Nanobody variants modelled against a hyperosmotically inducible protein

The target was the hyperosmotically inducible protein from Hyphomicrobiales.

Target sequence: MVQKDRRFFGKPPEFLSQRSASTELEAEVASALANDGTVDASDVVVTADHGGVTLAGTVASAQEITRCSQIARGIPGVRHVRNIIGVWGSKI

Starting nanobody, numbered sequentially along the chain: EVQLVESGGGLVQPGGSLRLSCAASGFTISNYVSSWVRQAPGKGLEWIGRIYNDGVISYNPSLKSLVTISRDNSKNTLYLQMNSLRAEDTATYYCATYDAEDSYNYSREWGQGTTVTVSS

Folding the sequences together gives this model.
Amino acid sequence: MVQKDRRFFGKPPEFLSQRSASTELEAEVASALANDGTVDASDVVVTADHGGVTLAGTVASAQEITRCSQIARGIPGVRHVRNIIGVWGSKI
Amino acid sequence: EVQLVESGGGLVQPGGSLRLSCAASGFTISNYVSSWVRQAPGKGLEWIGRIYNDGVISYNPSLKSLVTISRDNSKNTLYLQMNSLRAEDTATYYCATYDAEDSYNYSREWGQGTTVTVSS
Repeated sequence: MVQKDRRFFGKPPEFLSQRSASTELEAEVASALANDGTVDASDVVVTADHGGVTLAGTVASAQEITRCSQIARGIPGVRHVRNIIGVWGSKI
Repeated sequence: EVQLVESGGGLVQPGGSLRLSCAASGFTISNYVSSWVRQAPGKGLEWIGRIYNDGVISYNPSLKSLVTISRDNSKNTLYLQMNSLRAEDTATYYCATYDAEDSYNYSREWGQGTTVTVSS
């Protein structure tokens, strides 16, 4: 079974790749998390490497875990999201 | 076949209003997270806002007073209403949809863009 990506993997608008430096991508994702208004991401840590983004830390609910992935995937230049966020208190 | 087609761009005078459309085909847009982004000439991409699959909407705080996102599920179409347009709003506007669920491929669908020019 070959699962073809159903996407226009034609690039997003051509200027996305100009700003693929990991530090800038981390800052964009972190800013998006802070500004979204539907999550409290104050305890979320973002790291990025070549368009792969890892989200770690804790949020208040399972819904917010999903929201953080959704926010990060919407940022141009993000190709993959690894979400390892936990819910505050559920780790225990 | 999966497609997103933006429309509604054009030339508008400062202070004017414009509604952009993003028509989806080949999939049900309400099952995905959808967003609007724009790119002014010579600039990077600027996020405008997103609508989550459950209908919650989030906006870029710097644009919140100027834009309204909506989705018409019966028409499988996403909208961006823009008001009080300024020259700095001149840009190509794109819609995008993506599945944030980890059980799917990390794929993102993009439209071709529609150009808005704000000029007197």

All structures and effects described here were computed predictions, and none was measured in a laboratory.

The first design had asparagine in place of Asp54 in CDR2 and threonine in place of Tyr106 in CDR3. Asp54 had formed a salt bridge with target Arg67, while Tyr106 had only grazed target Arg7 and Arg79. Predicted affinity decreased, and the starting nanobody remained the incumbent, the best design so far. No reliable binding arrangement emerged, possibly because neutral asparagine could not maintain the salt bridge.

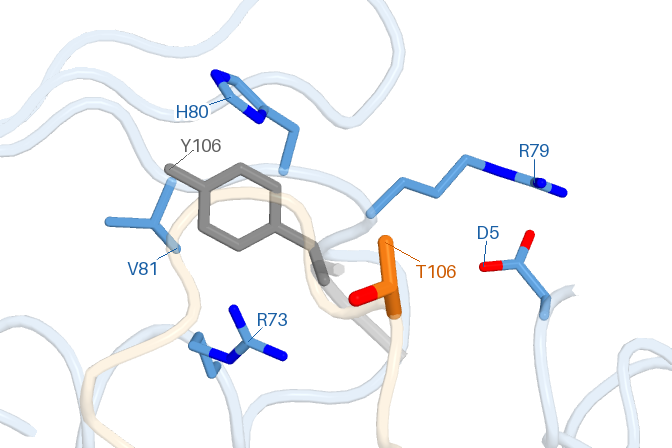
Threonine (orange) in place of Tyr106 (gray), overlaid on the earlier pose, with target Asp5, Arg73, Arg79, His80 and Val81 in blue. Here and below, any dashes link polar atoms that lie close in one sampled model; the text counts only contacts that most of the models share.

The second design combined glutamine in place of Val33 in CDR1 with histidine in place of Ser58 in CDR2. Val33 had rested against target Gln70, and Ser58 had hydrogen-bonded to both the side chain and backbone of target Asp36. This pair lowered predicted affinity. The complex could not be modelled confidently, but histidine may have been too bulky to reproduce serine's bonds.

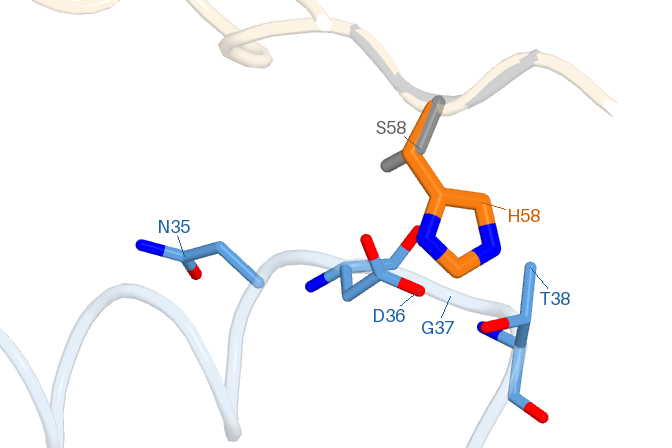
Histidine in place of Ser58, overlaid on the earlier pose near target Asn35, Asp36 and Thr38.

Next came leucine in place of Asp99 and tyrosine in place of Ala100, CDR3 residues that had lightly touched target Arg73 and Gln70, respectively. Predicted affinity fell, and the binder's placement was uncertain. Such marginal contacts did not explain the result.

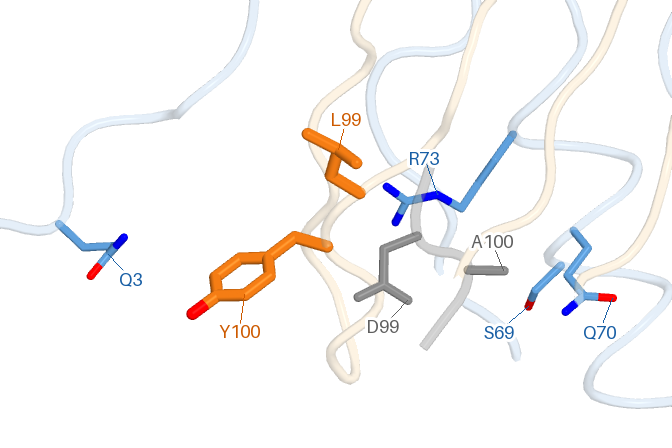
Leucine in place of Asp99 and tyrosine in place of Ala100, overlaid on the earlier pose near target Gln70 and Arg73.

Tryptophan in place of Val33 was paired with tyrosine in place of Glu109 in CDR3. The valine had contacted target Gln70, and the glutamate had brushed target Arg6 and Arg7. A decrease in predicted affinity followed, with no dependable pose. Both larger residues tried at position 33 might have crowded the target helix, although neither was tested alone.

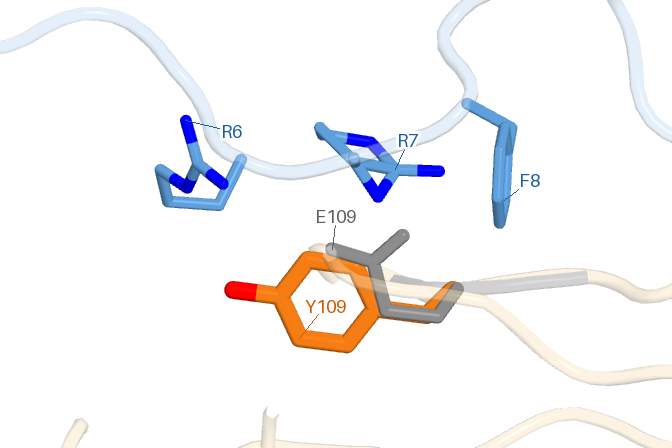
Tyrosine in place of Glu109, overlaid on the earlier pose beside target Arg6, Arg7 and Phe8.

The fifth design carried aspartate in place of Glu101 and tyrosine in place of Arg108, both in CDR3. Glu101 had lacked a stable partner, whereas Arg108 had hydrogen-bonded to the target backbone at Arg73 and Val78. Predicted affinity increased, making this the incumbent. The binder shifted, and Asp101 engaged target Arg73 through a salt bridge and a backbone hydrogen bond, while Tyr108 only skimmed target Phe8 and Arg73. The shorter acid may have placed its charge well enough to outweigh the lost arginine bonds.

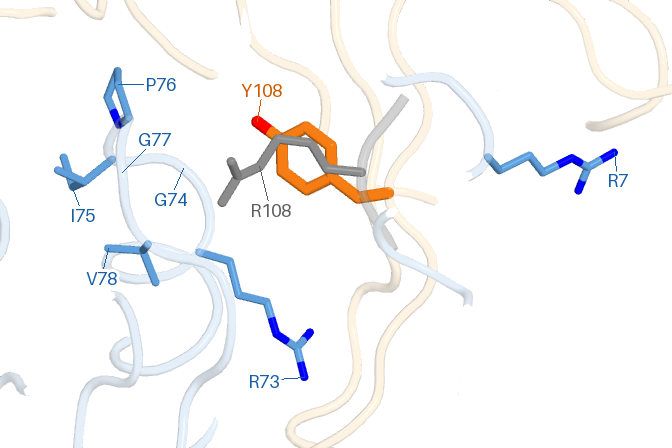
Tyrosine in place of Arg108, with target Arg7 and the segment from Arg73 to Val78.

Onto this background went asparagine in place of Asp102 and tyrosine in place of Asn105, also in CDR3. Asp102 had loosely touched target Ile65, Thr66, Ser69, Arg73 and Asn83, and Asn105 had made no lasting contact. Predicted affinity rose, and both mutations were carried forward. Asn102 kept the same light contacts, while Tyr105 lay against target His80 and bonded through its backbone to target Lys4. The added ring packing could have helped, as could removing the charge at position 102.

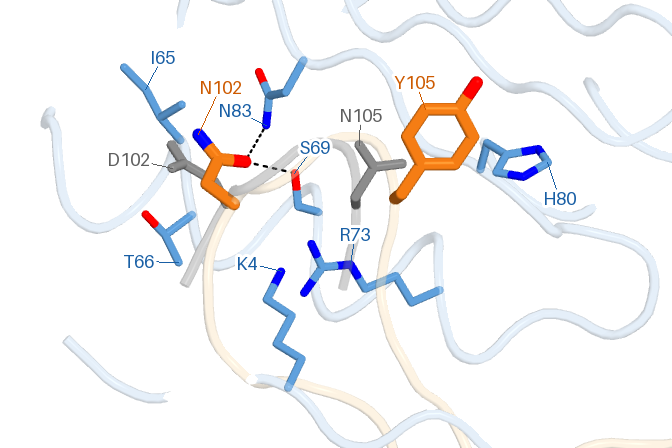
Asparagine in place of Asp102 and tyrosine in place of Asn105, with target Lys4, Thr66, Arg73 and His80.

The seventh design had tyrosine in place of Asp101 and serine in place of Tyr105. In the incumbent, Asp101 had formed salt bridges with target Lys4 and Arg73, and Tyr105 had engaged target Lys4 and His80. Predicted affinity decreased sharply. In an altered pose, Tyr101 found no steady partner and Ser105 scarcely reached target Arg73 and Arg79. Binder Asp99, Ser103 and Tyr106 also lost interactions with target Arg73, suggesting that much of the loop had been unseated.

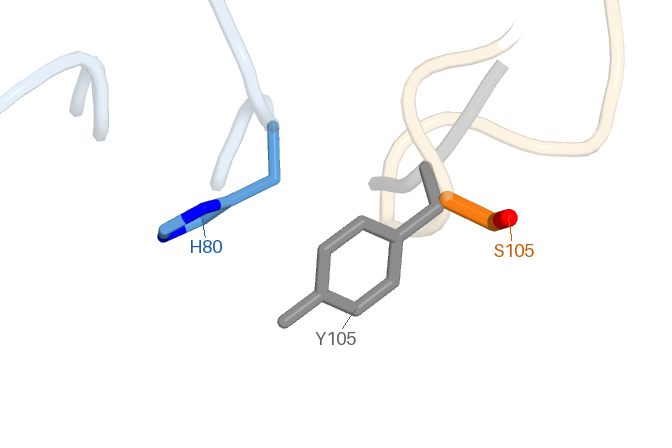
Serine in place of Tyr105, with target His80.

Glutamate in place of Asp101 was then combined with serine in place of Asn102. The aspartate had paired with target Lys4 and Arg73, and the asparagine had sat loosely near target Thr66 and its neighbours. The result was a large decrease in predicted affinity. The binder moved, leaving Glu101 hardly touching target Arg73. Ser102 gained a backbone bond to that arginine, but binder Asp99 and Ala100 lost their backbone bonds to the target. Since glutamate preserved the charge, side-chain length at position 101 probably mattered.

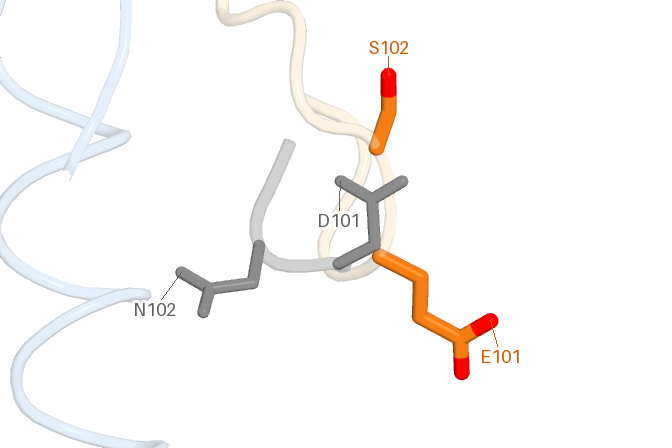
Glutamate in place of Asp101 and serine in place of Asn102, with the earlier binder overlaid on the new pose and no target residue near enough to draw.

The ninth design introduced glutamine in place of Ser58 and lysine in place of Tyr104 in CDR3. Ser58 had bonded twice to target Asp36. Tyr104 had lain along the target strand at His80, Val81 and Arg82, pairing backbone to backbone with the valine. Predicted affinity dropped steeply, and no trustworthy pose was obtained. Glutamine may have been too long for the serine's site, and lysine would have brought positive charge near target Arg82.

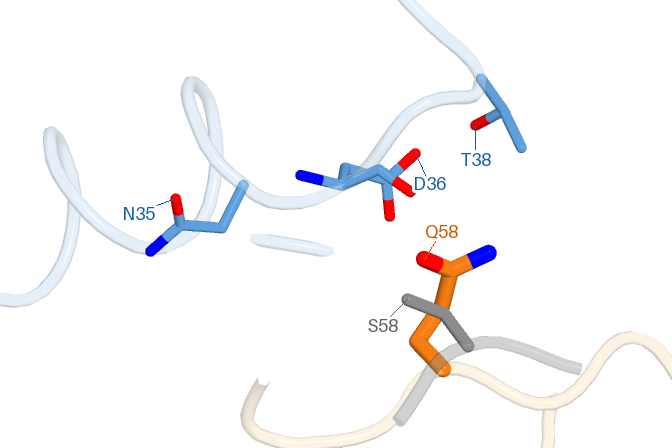
Glutamine in place of Ser58, with target Asn35, Asp36 and Thr38.

Phenylalanine in place of Tyr106 came next, together with arginine in place of Tyr108. Tyr106 had contacted target Arg73, Arg79 and His80 and bonded to the backbone of target Val78, while Tyr108 had merely grazed target Arg7. Predicted affinity increased, and this design became the incumbent. Phe106 nestled against target Arg73, Val78, Arg79 and His80. The restored Arg108 leaned on target Pro76 and hydrogen-bonded to the target backbone at Arg73, Ile75, Pro76 and Val78. Arginine's several donors suited a loop of exposed carbonyls, and removing the hydroxyl at position 106 may have freed one of them for it.

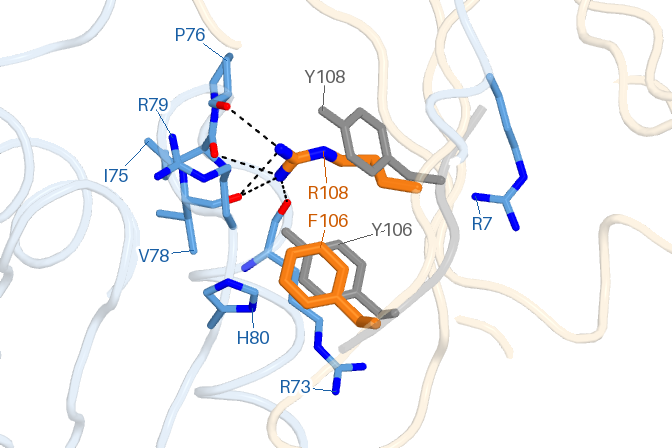
Phenylalanine in place of Tyr106 and arginine in place of Tyr108, with target Arg73, Ile75, Pro76, Val78, Arg79 and His80.

The eleventh design had proline in place of Tyr52 in CDR2 and glycine in place of Asp99. Tyr52 had hydrogen-bonded to target Asp36 and pressed against target Arg67 and Gln70, and the Asp99 backbone had bonded to target Arg73. Predicted affinity decreased greatly, with no credible placement of the binder. Proline removed a broad aromatic surface, and glycine may have made CDR3 too flexible.

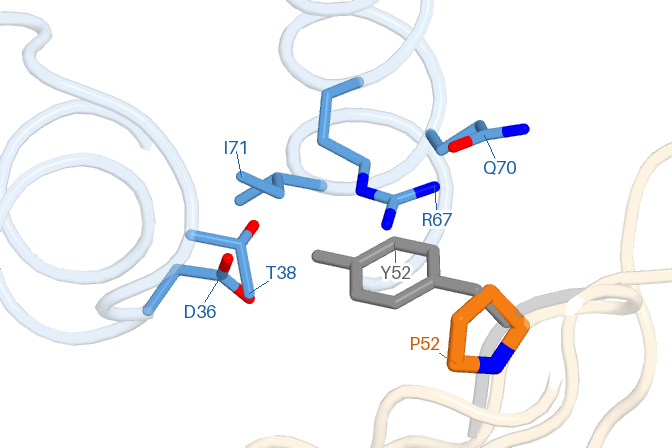
Proline in place of Tyr52, overlaid on the earlier pose among target Asp36, Arg67, Gln70 and Ile71.

Threonine in place of Tyr52 was tested with glutamine in place of Tyr105. The former tyrosine had spanned target Asp36, Arg67 and Gln70, and the latter had rested on target His80. This combination caused a large fall in predicted affinity. The pose was unresolved, but the smaller polar side chains presumably could not cover the same surface as two rings.

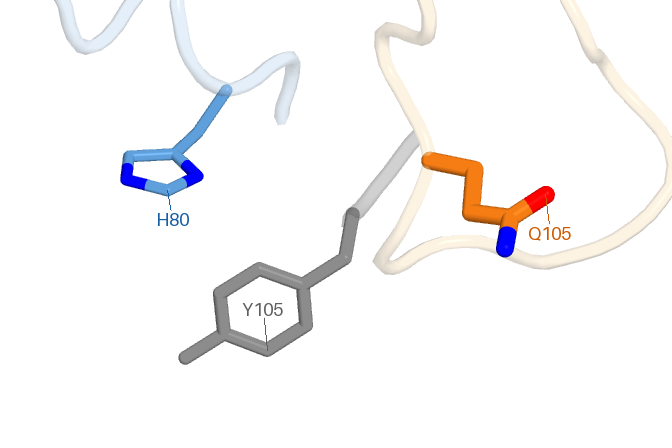
Glutamine in place of Tyr105, overlaid on the earlier pose beside target His80.

Another design carried arginine in place of Tyr52 and leucine in place of Phe106. Tyr52 had sat against target Asp36, Arg67 and Gln70, and Phe106 against target Arg73, Val78, Arg79 and His80. Predicted affinity fell far below the incumbent's, and the complex was not reliably modelled. The new arginine might have been repelled by target Arg67, while leucine offered no flat face for packing.

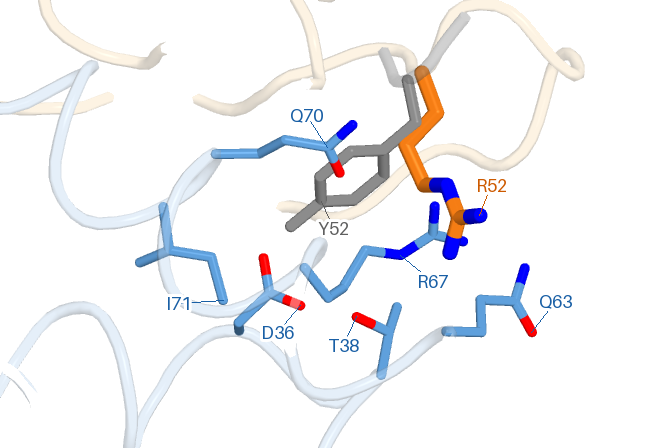
Arginine in place of Tyr52, overlaid on the earlier pose near target Asp36, Gln63, Arg67 and Gln70.

The fourteenth design put phenylalanine in place of Asp99 and asparagine in place of Ser107 in CDR3. Asp99 had made a backbone bond to target Arg73, and Ser107 had made no persistent contact. Predicted affinity decreased markedly. Neither new residue held the target, and the binder shifted. Its framework residues Leu45 and Tyr94 came away from target Phe15, and its Asp54 lost a hydrogen bond to target Gln63. These distant losses suggested an indirect effect through loop shape.

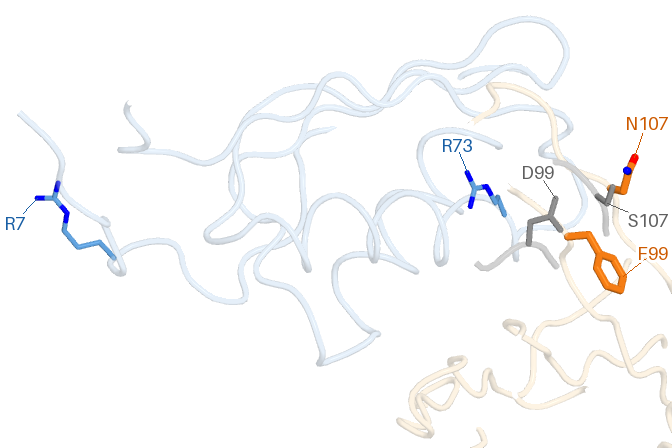
Phenylalanine in place of Asp99 and asparagine in place of Ser107, with target Arg7 and Arg73.

Glycine in place of Ser58 accompanied threonine in place of Arg108. The serine had bonded to target Asp36, and the arginine to four target backbone positions between Arg73 and Val78. There was a steep decrease in predicted affinity. Gly58 barely reached target Asp36, and Thr108 had no stable contact. Binder Val56 gained contact with target Thr38, and binder Tyr98 bonded to the backbone of target Gln70, but these apparently could not replace two sets of hydrogen bonds.

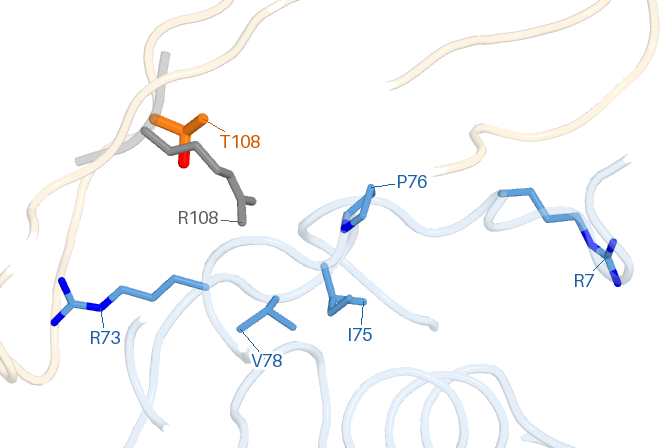
Threonine in place of Arg108, with target Arg73, Ile75, Pro76 and Val78.

The sixteenth design had leucine in place of Arg50 in CDR2 and lysine in place of Tyr104. Arg50 had formed a salt bridge with target Asp36 and touched target Ile71, while Tyr104 had followed the target strand from His80 to Arg82. Predicted affinity dropped substantially, leaving no convincing pose. Losing the charge pair, the aromatic packing or both could have been responsible.

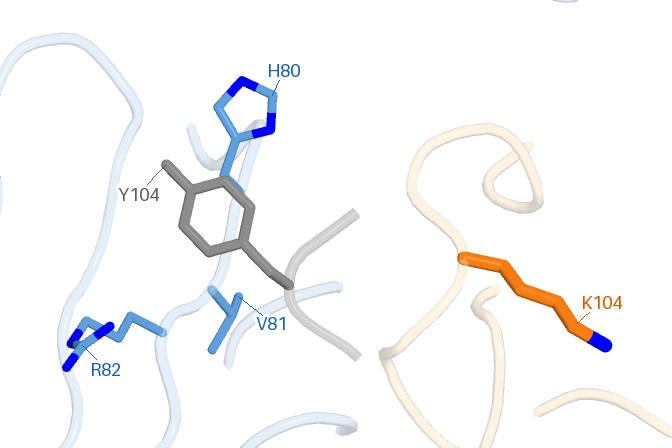
Lysine in place of Tyr104, overlaid on the earlier pose along target His80, Val81 and Arg82.

Phenylalanine in place of Tyr52 was combined with glycine in place of Asp101. The tyrosine had hydrogen-bonded to target Asp36, and the aspartate had formed a salt bridge with target Arg73. Predicted affinity decreased. Both interactions disappeared, although Phe52 retained the ring's packing and added target Ile71, and Gly101 kept the backbone bond to target Arg73. Binder Asn102 gained a hydrogen bond to target Thr66, while binder Asp54 and Ser58 each lost one. The preserved ring may explain why this decrease was smaller than in the other designs mutated at position 52.

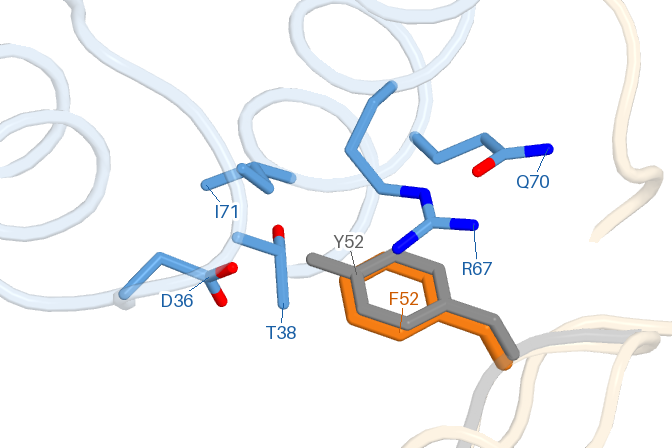
Phenylalanine in place of Tyr52, with target Asp36, Arg67, Gln70 and Ile71.

The eighteenth design carried leucine in place of Asp101 and asparagine in place of Phe106. Both original residues had engaged target Arg73, one by charge and a backbone bond, the other by packing. Predicted affinity decreased strongly, and the binder could not be placed with confidence. Removing the acid and the ring together probably left that arginine poorly accommodated.

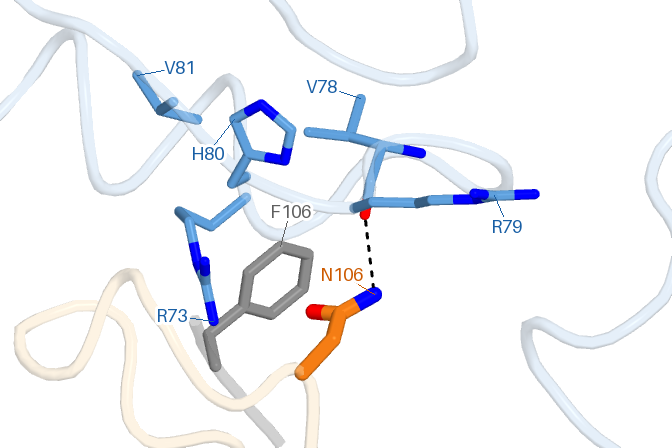
Asparagine in place of Phe106, with target Arg73, Val78, Arg79, His80 and Val81.

Glutamate in place of Asp54 was paired with lysine in place of Phe106. Asp54 had hydrogen-bonded to target Gln63 and paired with target Arg67, and Phe106 had lain against target Arg73, Val78, Arg79 and His80. A large decrease in predicted affinity resulted, without a dependable structure. Lysine would have faced two target arginines, and the longer acid may have fitted its partners less well.

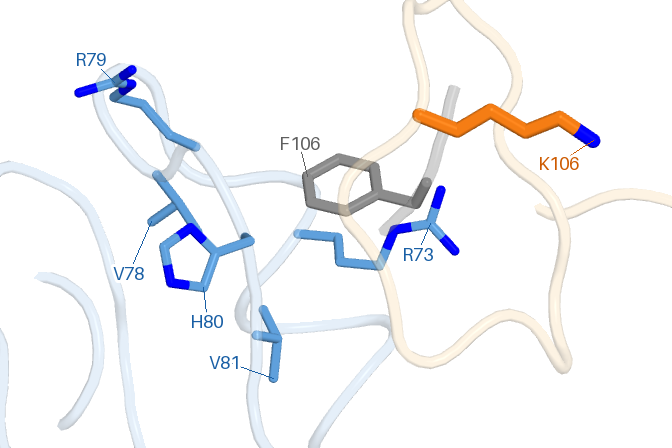
Lysine in place of Phe106, with target Arg73, Val78, Arg79, His80 and Val81.

The tenth design was the best overall. It differed from the start by aspartate in place of Glu101, asparagine in place of Asp102, tyrosine in place of Asn105 and phenylalanine in place of Tyr106. Its predicted affinity was far higher than the starting nanobody's, and its interface was modelled with moderate confidence.

Final sequence: EVQLVESGGGLVQPGGSLRLSCAASGFTISNYVSSWVRQAPGKGLEWIGRIYNDGVISYNPSLKSLVTISRDNSKNTLYLQMNSLRAEDTATYYCATYDADNSYYFSREWGQGTTVTVSS

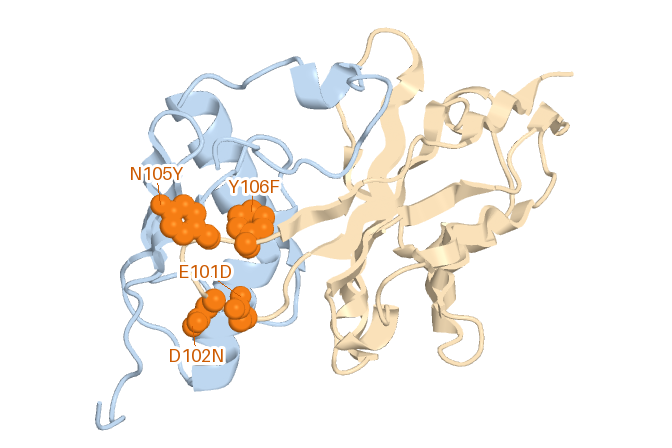
The final complex, with the target pale blue, the binder pale orange and side chains differing from the start as orange spheres.

Taken together, the predictions favored a CDR3 that surrounded target Arg73 and covered the neighbouring loop and strand. On the binder, this meant a short acid at position 101, backbone bonds from positions 99, 101 and 103, and aromatic rings at 104, 105 and 106 around target His80. Arginine at 108 reached the target loop's backbone, and neutral asparagine at 102 lay against target Thr66. In CDR2, the predictions favored Arg50, Tyr52 and the small hydroxyl-bearing Ser58 around target Asp36, with binder Asp54 facing target Arg67. Framework Leu45, Tyr94 and Trp110 supplied hydrophobic packing around target Phe15.

Because mutations came in pairs, each individual preference remained an inference. With that limit, the predictions favored keeping binder positions 33, 58, 99 and 100 compact and the acids at 54 and 101 short. They argued against removing the arginines at 50 and 108, replacing the interface rings with non-aromatic side chains, or adding positive charge at 52, 104 or 106, beside the target's own arginines.